# Fitting a minibinder to a DUF3822 protein

An oily patch on a protein poses a problem of shape. Nonpolar side chains gain from being buried together, but only if they fit, and any polar group buried with them needs a partner to replace the water it loses. The target here, a DUF3822 domain-containing protein from Sunxiuqinia, presented such a patch, with charged residues at its edges.

Target sequence: MQHLLLVDETFDLNFTQEYHLSIQFSLDGFSFCIRDGLQNKYIYLFHKEFSGNPKFLHRKLKDIYSEFDILDADFKTTRIIYSSPGKMMLLPKSFAEEQAGQAIYQLNLDLADDEELSFLPVAAYDQVLLTAVPRKVKRFLNDKHPGILIQNELELLLNKSVRQTSTQPVLNAHLYRNQLTLTLLDQRAIRFCNSFKYRNDNDLLYYILNVLQSEQIDGPAIQLSGRVNKRYPIYHQLRQYFKNVTIIQLNSDVYYSYLFDQLPDARFVNLLNE

The starting minibinder, 77 residues long: MKEEIEKLLKKAIKYVEEQGDDEESKKIVEVLKDIFESVKKGKKKKFEKFLKKLKKVIKKNGLFRFLFYIIKFFRQF

The two are predicted to dock like this:
């Protein structure tokens, strides 16, 4: 899916002050959605896939903002979510002071000259998520949305996980185009969190089984998210090994335009779940 | 550099002691204390020995896996 635009018939440019804008971007693409606060309903979804060199990400964002005047409107709230697999590190809060955290990050991961380090609290786990953000992207987004704080998809996933009451270990496998982020939650703690490049379903299965074996996990719940649905081979392959394999679902406490019934997989669930 | 490493080691020891009192946590604390003493006394050969031991001990404890990131900082000693 290279391009998607779904606009509900109830969308009205004059009512953006009642609407909630959510933006999600990565090296792989850009999406935004609009929720009408009065209807408690998602009424707008845009998605565009990127190809080419990721160091031009700020230009791609600039072009999209030029194409969509709605992004410059006054919304009731605006949030921006960055997905940064392979550029992330979790540290306990006491080790994530700005100078010390940056030193630890740079010894383990590359921080390019045009990137700056973001520190995002994951307070429920006494952790801080450190991630690299392109400086020109951050500047552009702050110019368009003064004072905006760029959140991270992993931060949001972890913050929502505290609402889980499950006693069994939960492994979330989030699928991007060519990267997999694995998050293992057990006994209300983060046991594992890392990203891996993958080429095929055998790689996906290998990483999932390897993490569970390495952490000596018995009887996990496997939660799939991202570029996956029940027709994907990886879903069926995992069900051969595990009794509890699920795909993240849209929030049942909000409404969605009927146009959203055509969504291809779970890649928008985190965006559509404010 | 030595002072910064000692400070970080003290933080790590305190953190592991606060998070658990099981046998694996006690082993990690013991090795971190050995590393701290070797840094304090300038015993680089013992320092490297205990760093290797730390890596083996933390591989099976996900709560303290973050120490792998910090080991590279210790190696600047």
């Amino acid at each position: 899916m290279q391009h998607l635009l779904l606009v509900d018939e109830t969308f009205d440019l004059n009512f953006t002050q009642e609407y909630h804008l959510s933006i999600q971007f990565s090296l792989d693409g850009f999406s935004f959605c609009i929720r009408d606060g009065l209807q408690n309903k998602y009424i707008y979804l845009f998605h565009k896939e990127f190809s080419g060199n990721p160091k031009f990400l700020h230009r791609k964002l600039k072009d999209i903002y030029s194409e969509f005047d709605i992004l410059d409107a006054d919304f009731k709230t605006t949030r921006i979510i960055y997905s940064s697999p392979g550029k992330m590190m979790l540290l306990p809060k006491s080790f994530a002071e700005e100078q010390a955290g940056q030193a630890i990050y740079q010894l383990n991961l590359d921080l390019a000259d045009d990137e700056e380090l973001s520190f995002l609290p994951v307070a429920a786990y006494d952790q801080v998520l450190l991630t690299a953000v392109p400086r020109k992207v951050k500047r552009f987004l702050n110019d368009k949305h003064p004072g905006i704080l760029i959140q991270n998809e992993l931060e949001l996933l972890l913050n929502k996980s505290v609402r889980q009451t499950s006693t069994q270990p939960v492994l979330n496998a989030h699928l991007y185009r060519n990267q997999l982020t694995l998050t293992l939650l057990d006994q209300r703690a983060i046991r594992f969190c890392n990203s891996f490049k993958y080429r095929n379903d055998n790689d996906l299965l290998y990483y999932i089984l390897n993490v569970l074996q390495s952490e000596q996990i018995d009887g996990p719940a496997i939660q799939l998210s991202g570029r996956v649905n029940k027709r994907y081979p990886i879903y069926h392959q995992l069900r051969q090994y595990f009794k509890n394999v699920t795909i993240i679902q849209l929030n049942s406490d909000v409404y969605y335009s009927y146009l959203f019934d055509q969504l291809p997989d779970a890649r928008f669930v985190n965006l559509l779940n404010e | 550099m030595k002072e910064e490493i000692e400070k970080l080691l003290k933080k790590a020891i305190k953190y592991v002691e606060e998070q658990g009192d099981d046998e694996e946590s006690k082993k990690i604390v013991e090795v971190l204390k050995d590393i701290f003493e070797s840094v304090k006394k300038g015993k680089k050969k013992k320092f490297e020995k205990f760093l290797k031991k730390l890596k083996k001990v933390i591989k099976k404890n996900g709560l303290f896996r973050f120490l792998f990131y910090i080991i590279k900082f210790f190696r600047q000693f």

All structures and outcomes here came from computation, so they may not reflect real binding.

In the starting model, the binder's first and fourth helices met around the target's Phe95. The fourth also ran past target Met89, Leu107 and Asn108, while the loop before it approached target Arg191. Each round mutated the running best, initially this starting design.

## Round 1: A12S+Q76L

The A12S+Q76L variant showed a large loss in predicted affinity. The binder's Ala12 had rested against target Phe95, and its Gln76 against target Leu107. Serine added a hydroxyl beside an aromatic ring, while leucine made the other position oilier. The model could not place the variant reliably, leaving the cause open, and the starting design stayed.

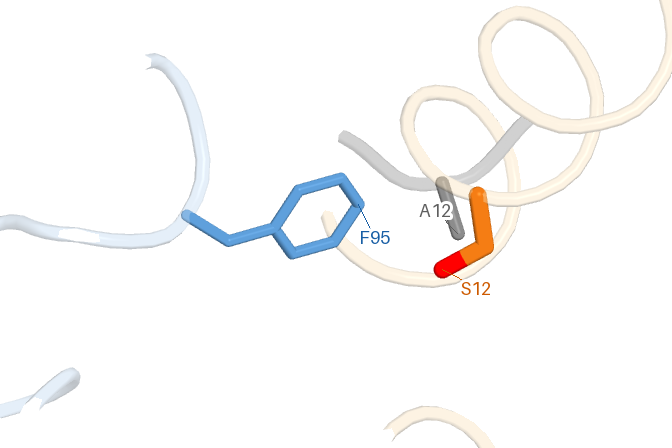
A12S beside target Phe95, with the old side chain in gray, the new one in orange and target residues in blue. These views use one predicted model apiece and draw its polar contacts as dashes; the text goes by what most predictions agree on, which may be fewer bonds.

## Round 2: G62S+L67M+I70V

The G62S+L67M+I70V mutant looked like an improvement in modelled binding. In the binder's loop, Gly62 had only grazed target Ile190, Arg191 and Glu215, whereas Ser62 lay against Arg191 and hydrogen-bonded to it. On helix 4, Val70 kept isoleucine's contact with target Phe95, and position 67 made no lasting contact as either residue. The new hydrogen bond was a plausible explanation, though it was not tested alone. All three mutations were carried forward.

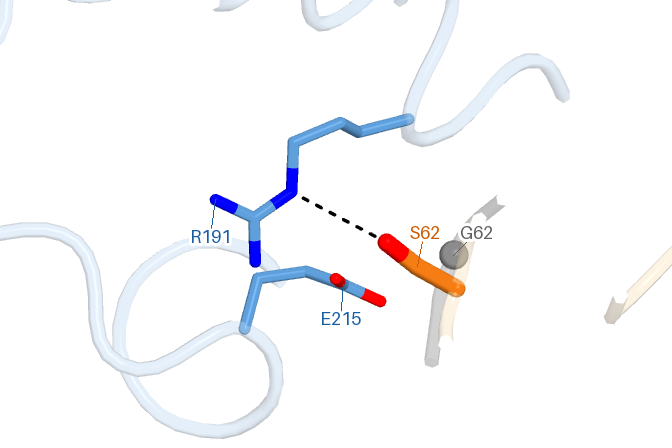
G62S with target Arg191 and Glu215.

## Round 3: Y69K+F73M

Y69K+F73M was predicted to impair binding severely. The binder's Tyr69 had covered target Met89, Leu91 and Asn108, with a backbone hydrogen bond to the last, and Phe73 had sat on target Ala103, Ile104 and Leu107. Flexible chains, one of them charged, probably covered this mostly nonpolar surface less well than rings. No dependable pose emerged, and both mutations were dropped.

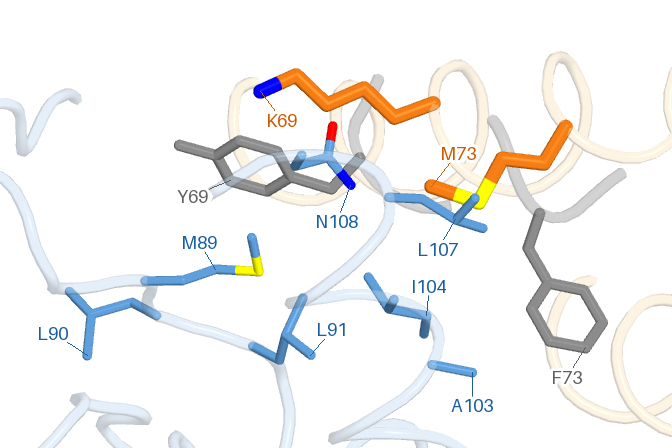
Y69K+F73M overlaid on the earlier pose, with target Met89, Leu91, Ala103, Ile104, Leu107 and Asn108.

## Round 4: D34N+F68L

Against the target, the D34N+F68L variant performed better than the running best in the prediction. Binder position 34, on helix 2, had no persistent target contact before or after losing its charge. Position 68, on helix 4, merely brushed target Asn108 as either phenylalanine or leucine. The contacts did not explain the gain, but both mutations were kept.

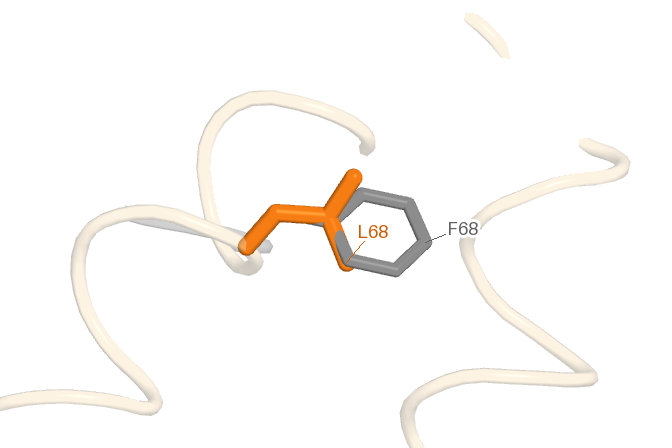
F68L, with no target residue near enough to be drawn.

## Round 5: K7L+F66L

In the model, K7L+F66L looked like a much worse binder than the running best. The binder's Lys7 had not engaged the target, but Phe66 had nestled against target Leu91, Pro92 and Phe95. Flat aromatic rings pair well with proline and with each other, so leucine may have been a poor substitute despite being nonpolar. The variant's placement was uncertain, and it was discarded.

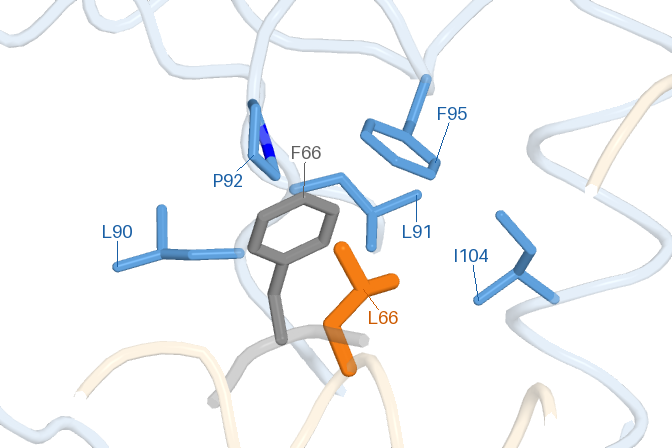
F66L with target Leu91, Pro92 and Phe95.

## Round 6: F66Y+L68I

Carrying F66Y+L68I, the binder was strongly impaired in predicted binding. Tyrosine kept the ring at binder position 66 but added a hydroxyl, which may have found no room or partner among target Leu91, Pro92 and Phe95. Isoleucine, less comfortable in a helix, replaced a leucine that only skimmed target Asn108. With no trustworthy pose to distinguish these effects, the running best stood.

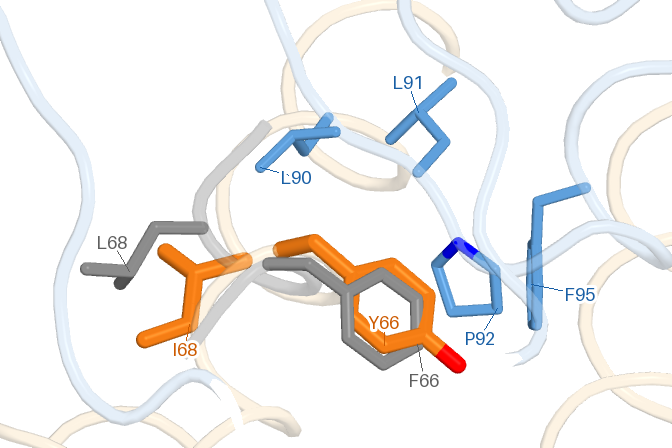
F66Y+L68I overlaid on the earlier pose, with target Leu91, Pro92 and Phe95.

## Round 7: K11R+A12V

K11R+A12V brought a steep loss in computed affinity. The binder's Lys11 had hydrogen-bonded to the backbone of target Ser94, leaned on Phe95 and formed a salt bridge with Glu97. Arginine preserved that charge, while valine put a branched side chain where little Ala12 had met Phe95. Crowding was one possible cause, but the model settled on no clear arrangement. Neither mutation survived.

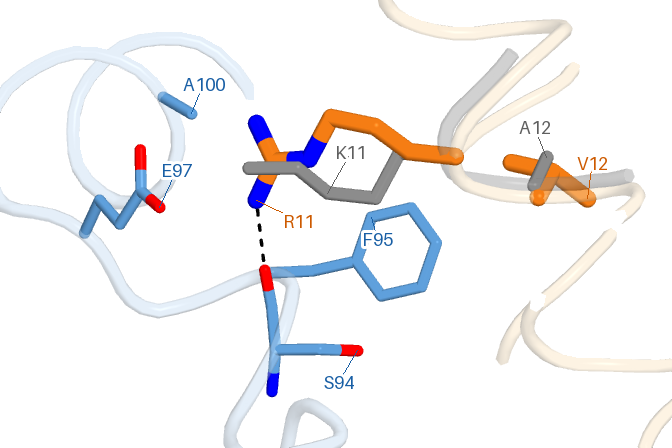
K11R+A12V with target Ser94, Phe95 and Glu97.

## Round 8: A12P+S62W+Q76F

Honestly, the A12P+S62W+Q76F mutant looked like a big step backward in predicted binding. Proline could have distorted the binder's first helix beside target Phe95. Tryptophan put a bulky ring where Ser62 had bonded to target Arg191, and phenylalanine enlarged the side chain facing target Leu107. Any of these might have left the variant without a convincing pose, and it was set aside.

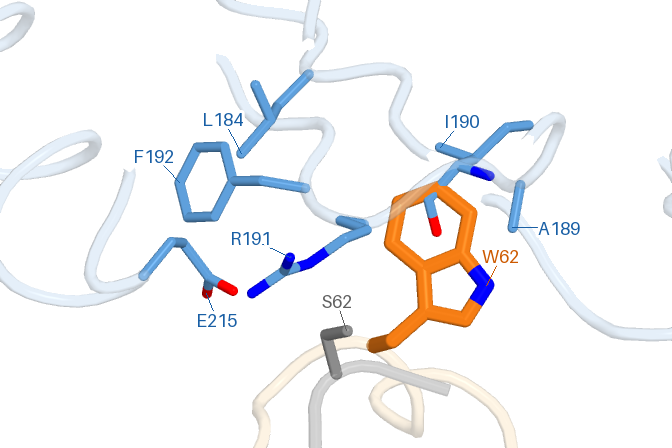
S62W overlaid on the earlier pose, with target Ala189, Ile190, Arg191, Phe192 and Glu215.

## Round 9: A12S+R65K+Q76R

A12S+R65K+Q76R did not appreciably move predicted binding. The binder's Ser12 still touched target Phe95, and Arg76 took over glutamine's contact with target Leu107. Lys65 kept the salt bridge to target Glu215 but lost arginine's hydrogen bond to the backbone of target Arg191, suggesting that the charge mattered more. Serine's acceptance here cast suspicion on Q76L in round 1, although the surrounding sequence had since changed. The running best was retained.

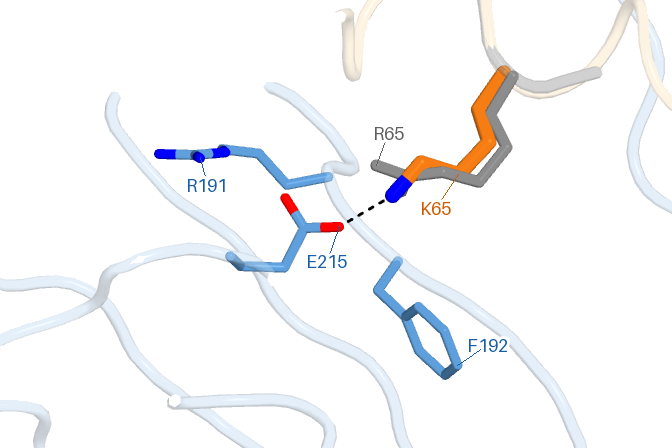
R65K with target Arg191, Phe192 and Glu215.

## Round 10: L63F+Y69V+K72R

The L63F+Y69V+K72R variant was predicted to perform far worse than the running best. The binder's Leu63 had hardly reached target Ala189, Tyr69 had spanned target Met89 and Asn108, and Lys72 had lain along target Leu107 and Asn108. Valine may have been too short at position 69, though the bulkier residues at 63 and 72 could also have interfered. The complex could not be modelled with confidence, and nothing was kept.

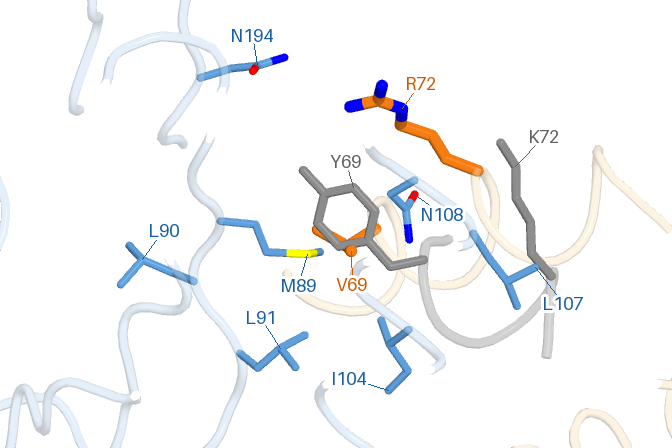
Y69V+K72R with target Met89, Ile104, Leu107 and Asn108.

## Round 11: S62D+K72S

S62D+K72S looked like a far weaker predicted binder than the running best. Aspartate at binder position 62 might have paired with target Arg191, as serine had, but it also brought negative charge near target Glu215, which could have repelled it. Ser72 offered less nonpolar surface to target Leu107 than lysine's stem. No reliable pose was available to check either idea, and the pair was dropped.

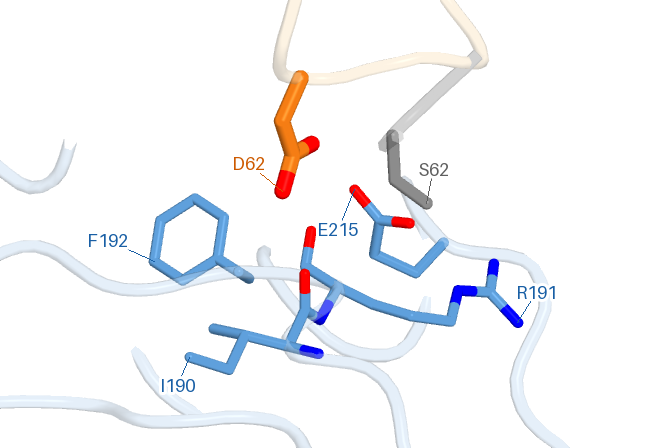
S62D overlaid on the earlier pose, with target Arg191 and Glu215.

## Round 12: L8F+R65Q+F73L

With L8F+R65Q+F73L, the binder's expected binding was badly impaired. Phenylalanine added bulk where binder Leu8 had met target Phe95. Gln65 lacked the charge for a salt bridge to target Glu215, and Leu73 removed the ring from target Ala103 and Leu107. The variant found no well-defined position, so the damage could not be apportioned, and the running best remained.

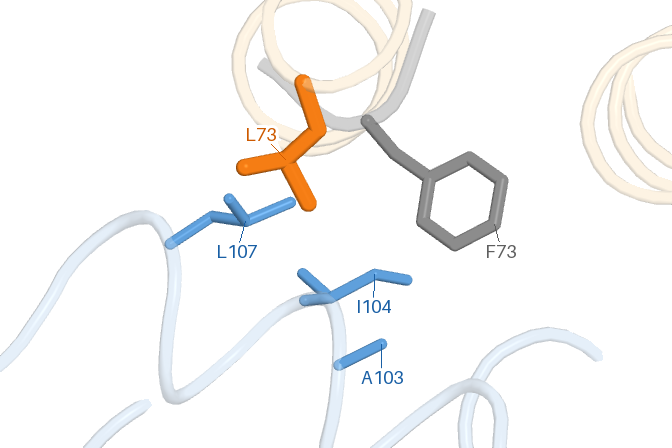
F73L overlaid on the earlier pose, with target Ala103, Ile104 and Leu107.

## Round 13: K11I+K72P

K11I+K72P gave a gain in predicted affinity. The binder's Ile11 gave up lysine's hydrogen bond to target Ser94 and salt bridge to Glu97, and simply sat against Ser94 and Phe95. Exposed polar pairs compete with water, so nonpolar cover may have been worth more. Pro72 still met target Leu107 but no longer Asn108, and binder Gln76 lost touch with Leu107. Proline usually disturbs a helix, and the contacts did not show whether it helped or was just tolerated. Both mutations were carried forward.

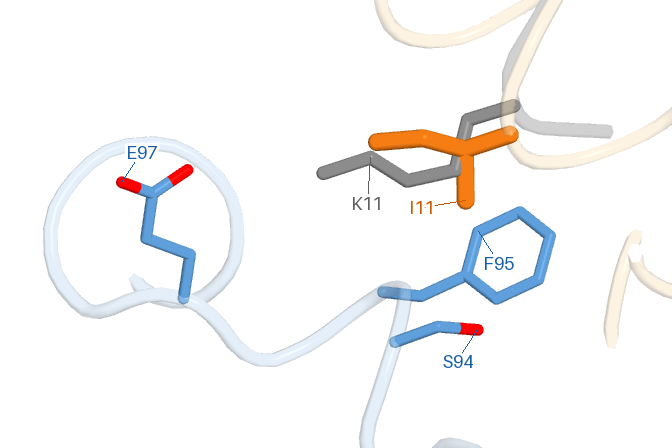
K11I with target Ser94, Phe95 and Glu97.

## Round 14: A12S+Y69L

The A12S+Y69L mutant looked like a wash in the prediction. The binder's Ser12 again stayed against target Phe95. Leu69 reproduced tyrosine's contacts with target Met89 and Asn108, including the backbone hydrogen bond, which needs no particular side chain. A ring therefore seemed optional here, provided the replacement was nonpolar and, unlike valine, long enough. The running best was unchanged.

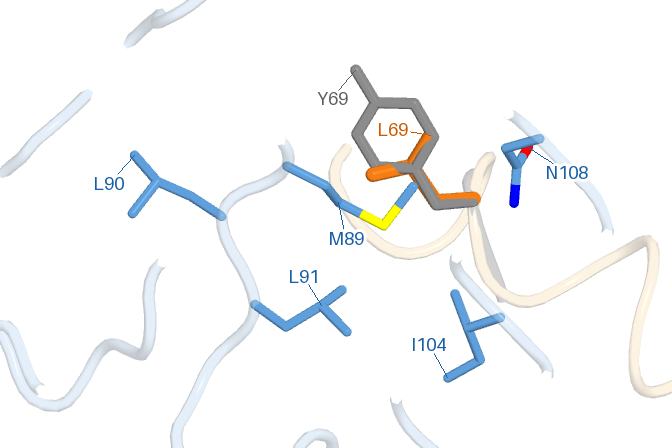
Y69L with target Met89, Leu91, Ile104 and Asn108.

## The resulting design

The best design overall came from round 13 and carried K11I+D34N+G62S+L67M+F68L+I70V+K72P. It was predicted to bind far better than the start, with a confidently modelled interface.

Its sequence: MKEEIEKLLKIAIKYVEEQGDDEESKKIVEVLKNIFESVKKGKKKKFEKFLKKLKKVIKKNSLFRFMLYVIPFFRQF

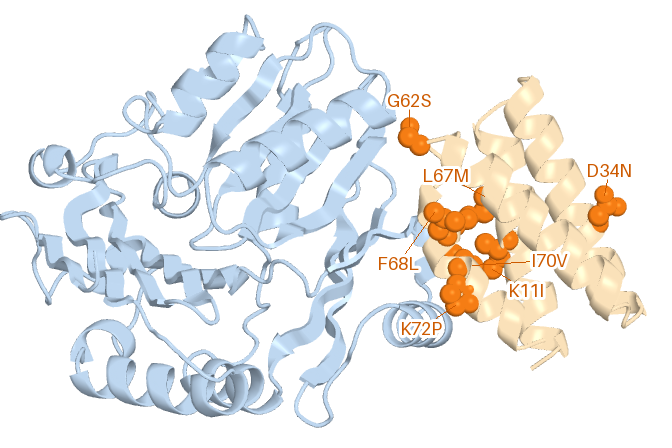
The final complex, with the target in pale blue, the binder in pale orange and the side chains that differ from the start as orange spheres.

## What this target wants

The predictions favored a close nonpolar fit around target Phe95, supplied by binder Leu8, Ile11, Ala12, Tyr15, Phe66 and Val70, with Tyr15 and Phe66 also covering target Pro92. Position 12 suited a small residue, alanine or serine. Along helix 4, the model favored tyrosine or leucine at 69 against target Met89 and Asn108, and phenylalanine at 73 against target Ala103, Ile104 and Leu107, with Pro72 alongside. At the polar edge, it favored a small, neutral hydrogen-bonding residue at 62 for target Arg191 and a positive charge at 65 for target Glu215.

The changes to avoid, by these predictions, were replacing Phe66 or Phe73, putting valine or proline at 12, bulk or negative charge at 62, a neutral residue at 65, and lysine or valine at 69. Each was tested only alongside other mutations, so these remained cautions rather than established causes.